User: The target is the Brix domain of Drosophila melanogaster ribosome biogenesis protein BRX1 homolog.

Target sequence: QRVLVFSARGISHRDRHLMKDIKTLMPHHRPESKMERSKTLSVVNEMCEMKHCNKAMLFEGRRKRDLYMWISNTSGSTGPSAKFLIENIHTMAELKMTGNCLRGSRPLLSFDSKFDELPHLKLLKELFVQTYSVPNHHPKSQPFVDHVFTFTYLDKRIWFRNFQILSEDGGLSEVGPRYVMNPVKIFDGSFT

Starting minibinder: QSPPGTLIPNPEVVRKVAKAKSEEEVERIVAEEIRKNPELYEGFSERQVRVYYLAMANLEKRMQ

Structure prediction before any mutation:
């Protein structure tokens, strides 16, 4: 399983830094050039097929002020897909309390209990698991896990954070990035 | 054939580990979880799974 990760127009330099951080955390991603304004979002399904990706993560901006992020199951254009307004970005470079982070290693995924209770969060949990999980046997995939992605539900928003596991006693250090996903809409199909 | 790529710790087990009062208790909790759901932990040693649950328990305390 591979995730196409790229942007449309309108994202800021800081937004691009976040996208770069996310790419670093997802060894199973495939990059793509910036999507042209003239194209409809359904084109992402075709791009995924061509690039052998079954998921997409697309960043789009509005006048370099608002950042939107899409996550979609693009396999056979089946969906679901979700659009989020991204808030409160802290890049890895901006977090002064970073520990060491092994690039390309696999994360643990941690979800707030609400993701097992609320119907829309159950669907989002499945989408996040399929997107953020590193496939077994991926070239950079190791049986050794050294970090945790956390998805916390608070104030109707989803807070993403990343922590490094420091030692066998389970000690933790936050390494980032941080960002908040404010769900705007969930679609039955892939970008529709 | 379809081994897990990424482990998603069971929240109930995390809570039990967070409440555990000794290393031996943590070992028992983790061993029981692996016995109940061996397919979920294929490819990980019991020691690795224990480290992961200890990390998750520490994380839960930070989120409080």
């Amino acid at each position: 399983q591979r995730v196409l990760v790229f942007s449309a127009r309108g994202i800021s330099h800081r937004d691009r830094h976040l996208m770069k951080d996310i790419k670093t955390l997802m060894p199973h991603h495939r990059p793509e050039s910036k999507m042209e304004r003239s194209k409809t979002l359904s084109v992402v399904n075709e791009m995924c097929e061509m690039k052998h990706c079954n998921k997409a993560m697309l960043f789009e901006g509005r006048r370099k002020r608002d950042l939107y992020m899409w996550i979609s199951n693009t396999s056979g254009s089946t969906g679901p897909s979700a659009k989020f307004l991204i808030e409160n970005i802290h890049t890895m470079a901006e977090l002064k309390m970073t520990g060491n982070c092994l690039r390309g290693s696999r994360p643990l995924l941690s979800f707030d209990s609400k993701f097992d209770e609320l119907p829309h969060l159950k669907l989002l949990k499945e989408l996040f698991v399929q997107t953020y999980s590193v496939p077994n046997h991926h070239p950079k995939s190791q049986p050794f896990v050294d970090h945790v992605f956390t998805f916390t539900y608070l104030d109707k928003r989803i807070w993403f954070r990343n922590f490094q596991i420091l030692s066998e006693d389970g000690g933790l250090s936050e390494v980032g990035p941080r960002y908040v996903m404010n769900p705007v809409k969930i679609f039955d199909g892939s970008f529709t | 054939q379809s081994p897990p790529g990424t482990l998603i710790p069971n929240p109930e087990v995390v809570r039990k580990v967070a409440k555990a009062k000794s290393e031996e208790e943590v070992e028992r909790i983790v061993a029981e979880e692996i016995r109940k759901n061996p397919e979920l932990y294929e490819g990980f040693s019991e020691r690795q799974v224990r480290v992961y649950y200890l990390a998750m328990a520490n994380l839960e305390k930070r989120m409080q």

Expert: All structures and effects described here are a model's predictions, plausible but not verified by measurement.

User: The first step combines T6→V, M56→V and L59→I. The binder's strand residue T6 touches target P107, L108, L109, S133 and V134. On helix 3, M56 meets target L108, S110 and V148, and L59 meets target T150, F163 and L172. How does binding compare with the starting design, our reference?

Expert: It is predicted to be slightly better, so this becomes the reference. V6 keeps only target S133 and V56 only S110, while I59 adds V148. Isoleucine may suit that hydrophobic patch, but no single mutation can take the credit.

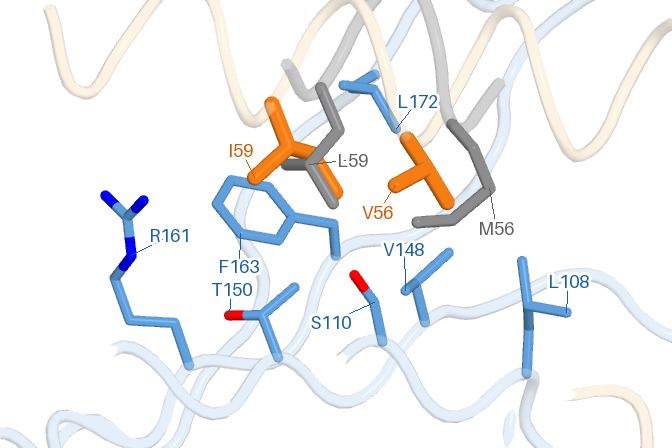
L59→I and M56→V near target S110, V148, T150 and F163, with old side chains gray, new ones orange and target residues blue. The close-ups each come from a single predicted structure, whose polar contacts are dashed; some don't hold up in repeat predictions, and the text doesn't count them.

User: Consider A55→E, where the helix 3 alanine rests against target I165 and G170. Does it raise, lower or preserve binding?

Expert: It lowers predicted binding sharply, and the reference stays. The binder has no reliable placement. Glutamate is probably too large and polar for this close contact, and target E168 and D169 may repel it.

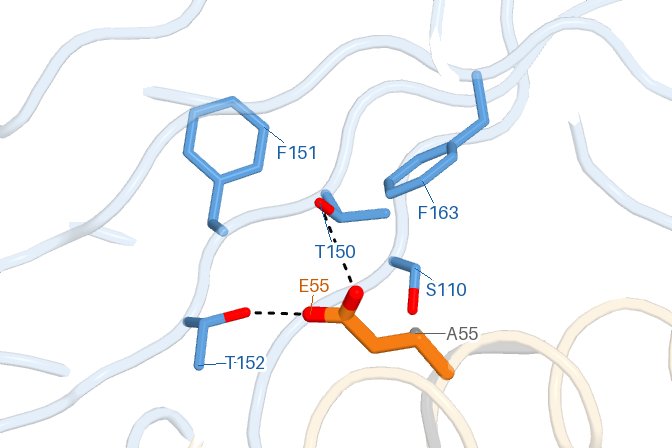
A55→E, with the old binder overlaid on the new pose, near target S110, T150 and F163.

User: Binder I59 touches target V148, T150, F163 and L172. Does I59→F bind less or more avidly?

Expert: About equally in the model, so I59 stays. The ring keeps target T150 and F163 but loses the others, suggesting that extra bulk offers no advantage.

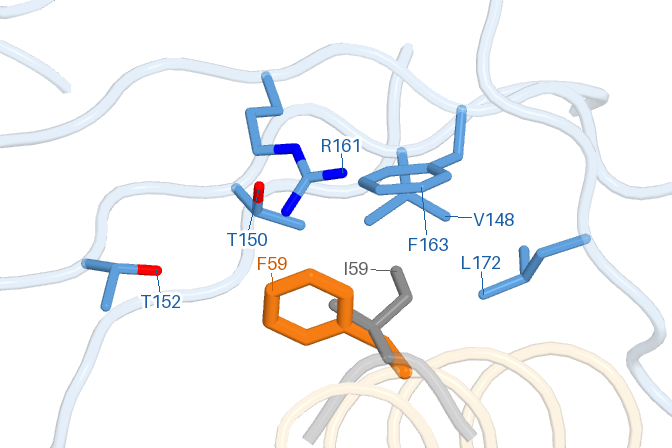
I59→F beside target V148, T150, F163 and L172.

User: Binder I8, on the strand, touches target F111 and V129; A55 meets target I165 and G170, and V56 meets target S110. Following I8→E, A55→N and V56→Y, how does binding compare?

Expert: It is predicted to be far worse, and the mutations are dropped. No dependable arrangement emerges. A charge against hydrophobic residues or crowding beneath the helix could be responsible, but the effects cannot be separated.

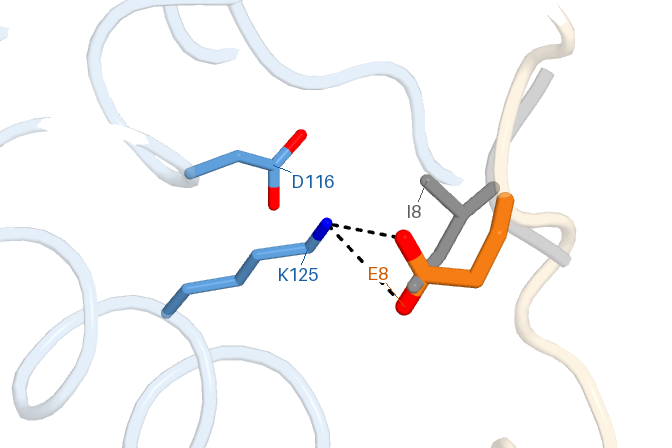
I8→E, with the old binder overlaid on the new pose, near target D116 and K125.

User: Consider the reversion V6→T, where valine touches only target S133. What happens to binding?

Expert: Predicted binding rises, making this the reference. T6 touches target L109 and S133 and hydrogen-bonds to the serine. Threonine has valine's branched shape but carries a hydroxyl, which probably suits this partly polar site.

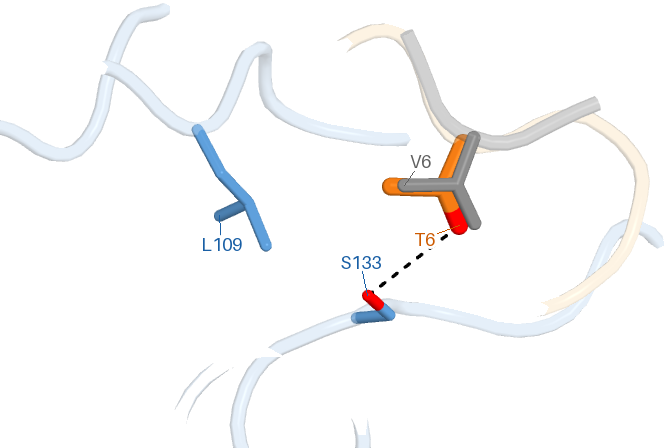
V6→T beside target L109 and S133.

User: Q1, at the binder's tip, has no stable target contact. Does Q1→G bind less or more avidly?

Expert: About equally, by prediction, so Q1 remains. Glycine only grazes target Q130, consistent with a terminus that contributes little.

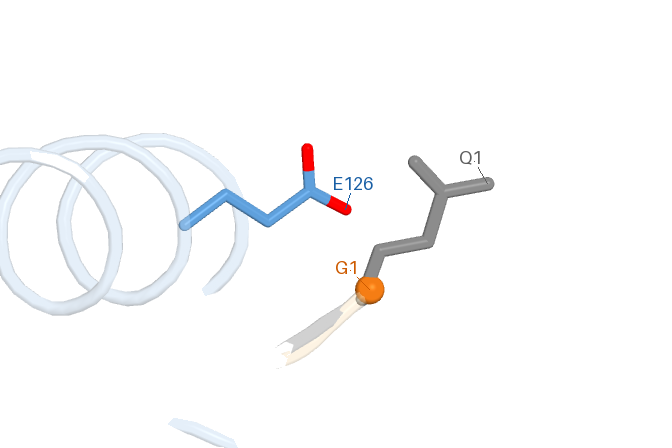
Q1→G near target E126.

User: Binder I8 now lies against target L109, F111 and V129. Following I8→V, how does the binder compare?

Expert: It is expected to bind comparably, and I8 is retained. Valine keeps only target F111, while binder Q1 picks up target E126 and Q130. A smaller hydrophobic side chain appears sufficient.

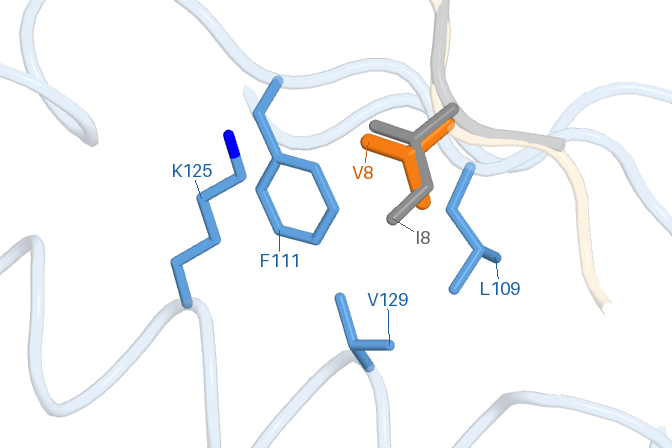
I8→V beside target L109, F111 and V129.

User: Consider P11→L in helix 1, where proline touches target S113. Does it raise, lower or preserve binding?

Expert: It preserves modelled binding, leaving the reference unchanged. Leucine meets the same serine and apparently finds no hydrophobic partner. Binder T6 loses its hydrogen bond to target S133, so that bond alone may not explain threonine's benefit.

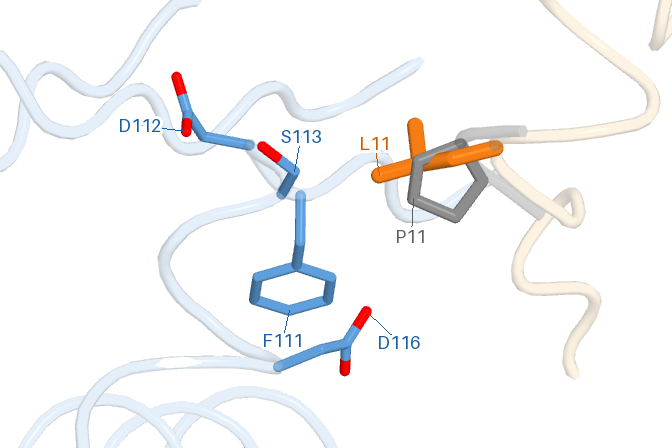
P11→L near target D112, S113 and D116.

User: Y52 on helix 3 contacts target L108, V145 and I165. Does Y52→A bind less or more avidly?

Expert: More avidly, the model predicts, and this becomes the reference. A52 keeps only target L108, while binder Q48 gains target V145. Removing the ring may let the helix settle more comfortably, though the contacts alone do not explain the gain.

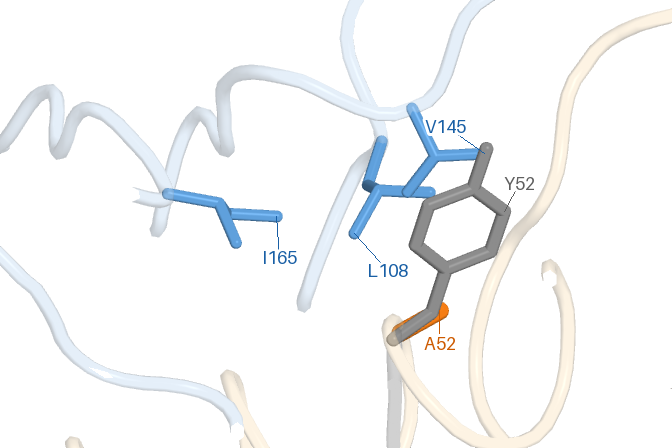
Y52→A beside target L108, V145 and I165.

User: The binder's loop residue P3 touches target V129. On helix 3, Q48 meets target V145, and M63 brushes target T152 and R161. Following P3→Q, Q48→Y and M63→Q, how does binding compare?

Expert: Computed binding is comparable, so the reference holds. Q3 hydrogen-bonds to target S133, Y48 to target D146 and Q63 to target T152, and the tyrosine also lies against target L108 and P143. These bonds may merely replace ones made with water.

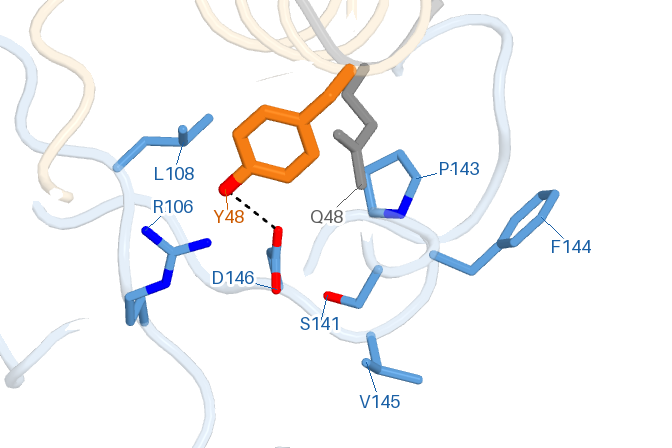
Q48→Y near target L108, P143, V145 and D146.

User: Consider Q1→N, T6→H and L54→R. Q1 skims target E126, T6 touches target L109 and S133, and L54 on helix 3 meets target D169. Does binding rise, fall or hold?

Expert: It falls in the prediction, and none is kept. N1 has no lasting contact. H6 reaches target R106 and bonds to the backbone of P107 and V134, but leaves L109. R54 keeps target D169 and bonds to the E168 backbone. Histidine may fit the strand less well, though this step does not isolate it.

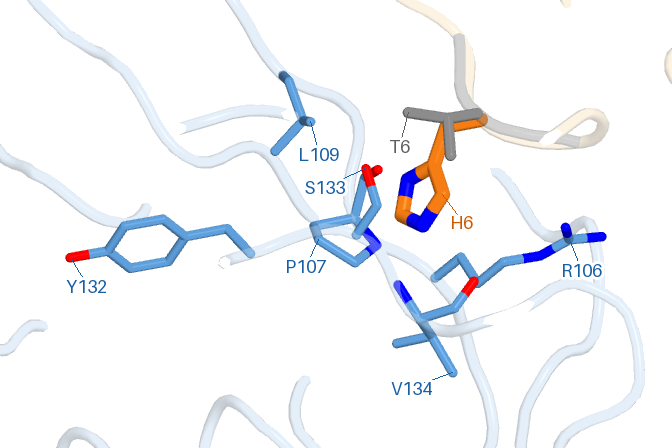
T6→H near target P107, L109, S133 and V134.

User: T6 and L54 have those same contacts, and binder L7 touches target L108 while pairing backbones with L109. Does the variant with T6→N, L7→W and L54→Y bind less or more avidly?

Expert: Far less avidly, by prediction, so the reference stands. N6 bonds to the backbone of target P107 and V134, while W7 and Y54 keep their predecessors' contacts. Binder positions 6 and 8 both lose target L109, suggesting a shifted strand, but any of the mutations could contribute.

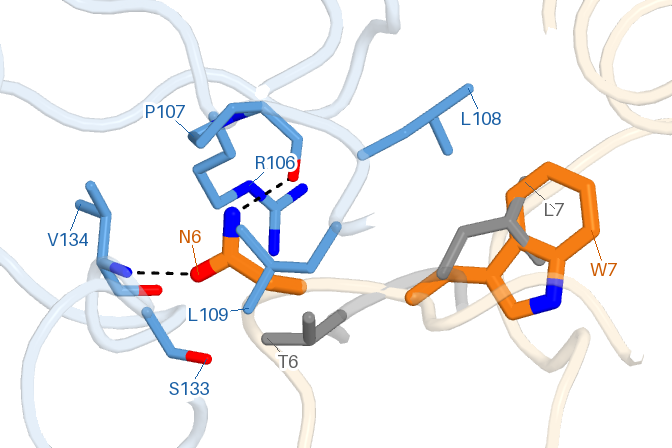
T6→N and L7→W near target P107, L108, L109 and V134.

User: Binder I59 now touches target T150, F163 and L172. Following the reversion I59→L, how does binding compare?

Expert: It is predicted to be similar, and I59 stays. Leucine keeps target F163 and L172. This patch seems to accept several hydrophobic shapes.

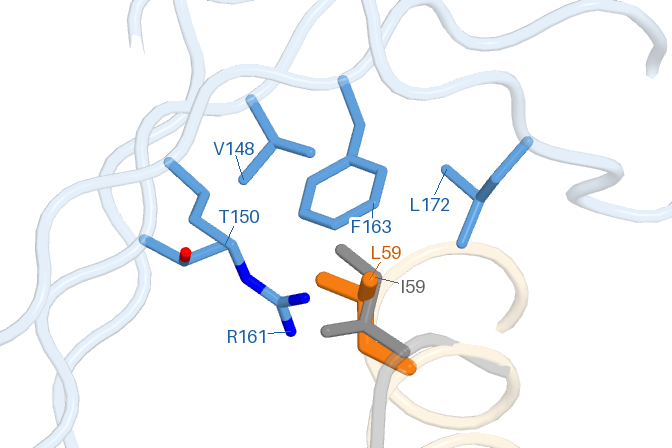
I59→L beside target T150, F163 and L172.

User: Consider R62→I on helix 3, where arginine lies against target L172 and hydrogen-bonds to its backbone. Is binding raised, lowered or preserved?

Expert: Preserved, according to the model, and R62 remains. Isoleucine only brushes target R161 and L172. The arginine's bond may be dispensable, or offset by new backbone bonds from binder Q1 and P4.

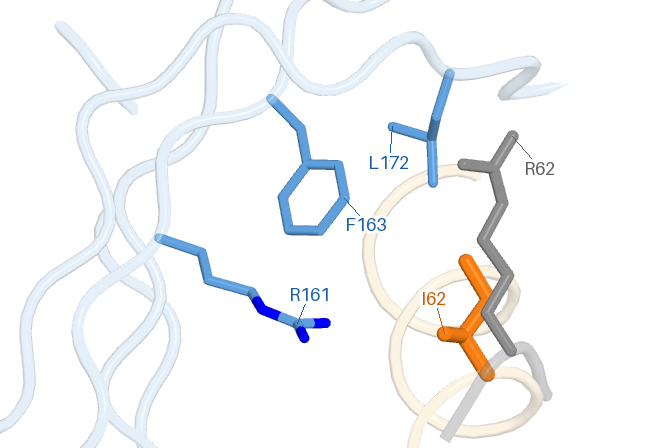
R62→I near target R161, F163 and L172.

User: Which design is best overall, and what does this target want from a binder?

Expert: The best carries M56→V, L59→I and Y52→A, with T6 restored, and is predicted to bind far better than the start.

Final sequence: QSPPGTLIPNPEVVRKVAKAKSEEEVERIVAEEIRKNPELYEGFSERQVRVAYLAVANIEKRMQ

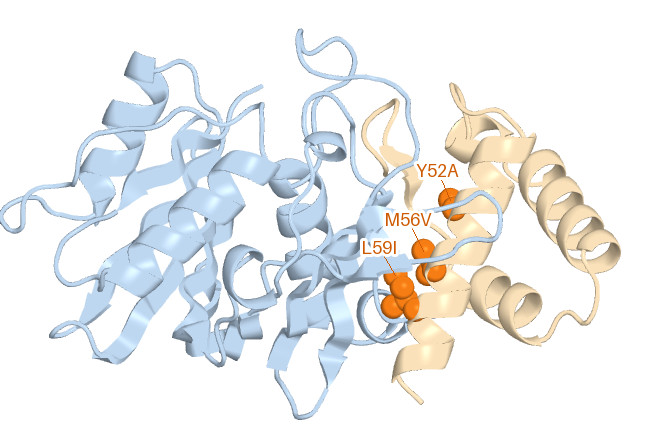
The final complex, with the target pale blue, the binder pale orange and side chains that differ from the start as orange spheres.

The predictions favor an interface carried by a short strand and helix 3. On the strand, binder L7 pairs with the backbone of target L109. Position 6 does better with threonine than valine, and position 8 accepts isoleucine or valine against target F111.

On the helix, they favor alanine at 52 and 55, facing target L108 and I165, and a hydrophobic residue at 59 against target F163, where isoleucine, leucine and phenylalanine fare alike. Binder R47 forms a salt bridge with target E168 and binder N58 bonds to the backbone of target G170, though neither is tested by mutation.

The predictions argue against glutamate at 55 and, less certainly because the mutations come in groups, against histidine or asparagine at 6, charge at 8, and larger residues at 7 or 54 to 56. Extra hydrogen bonds around the rim bring no clear predicted gain.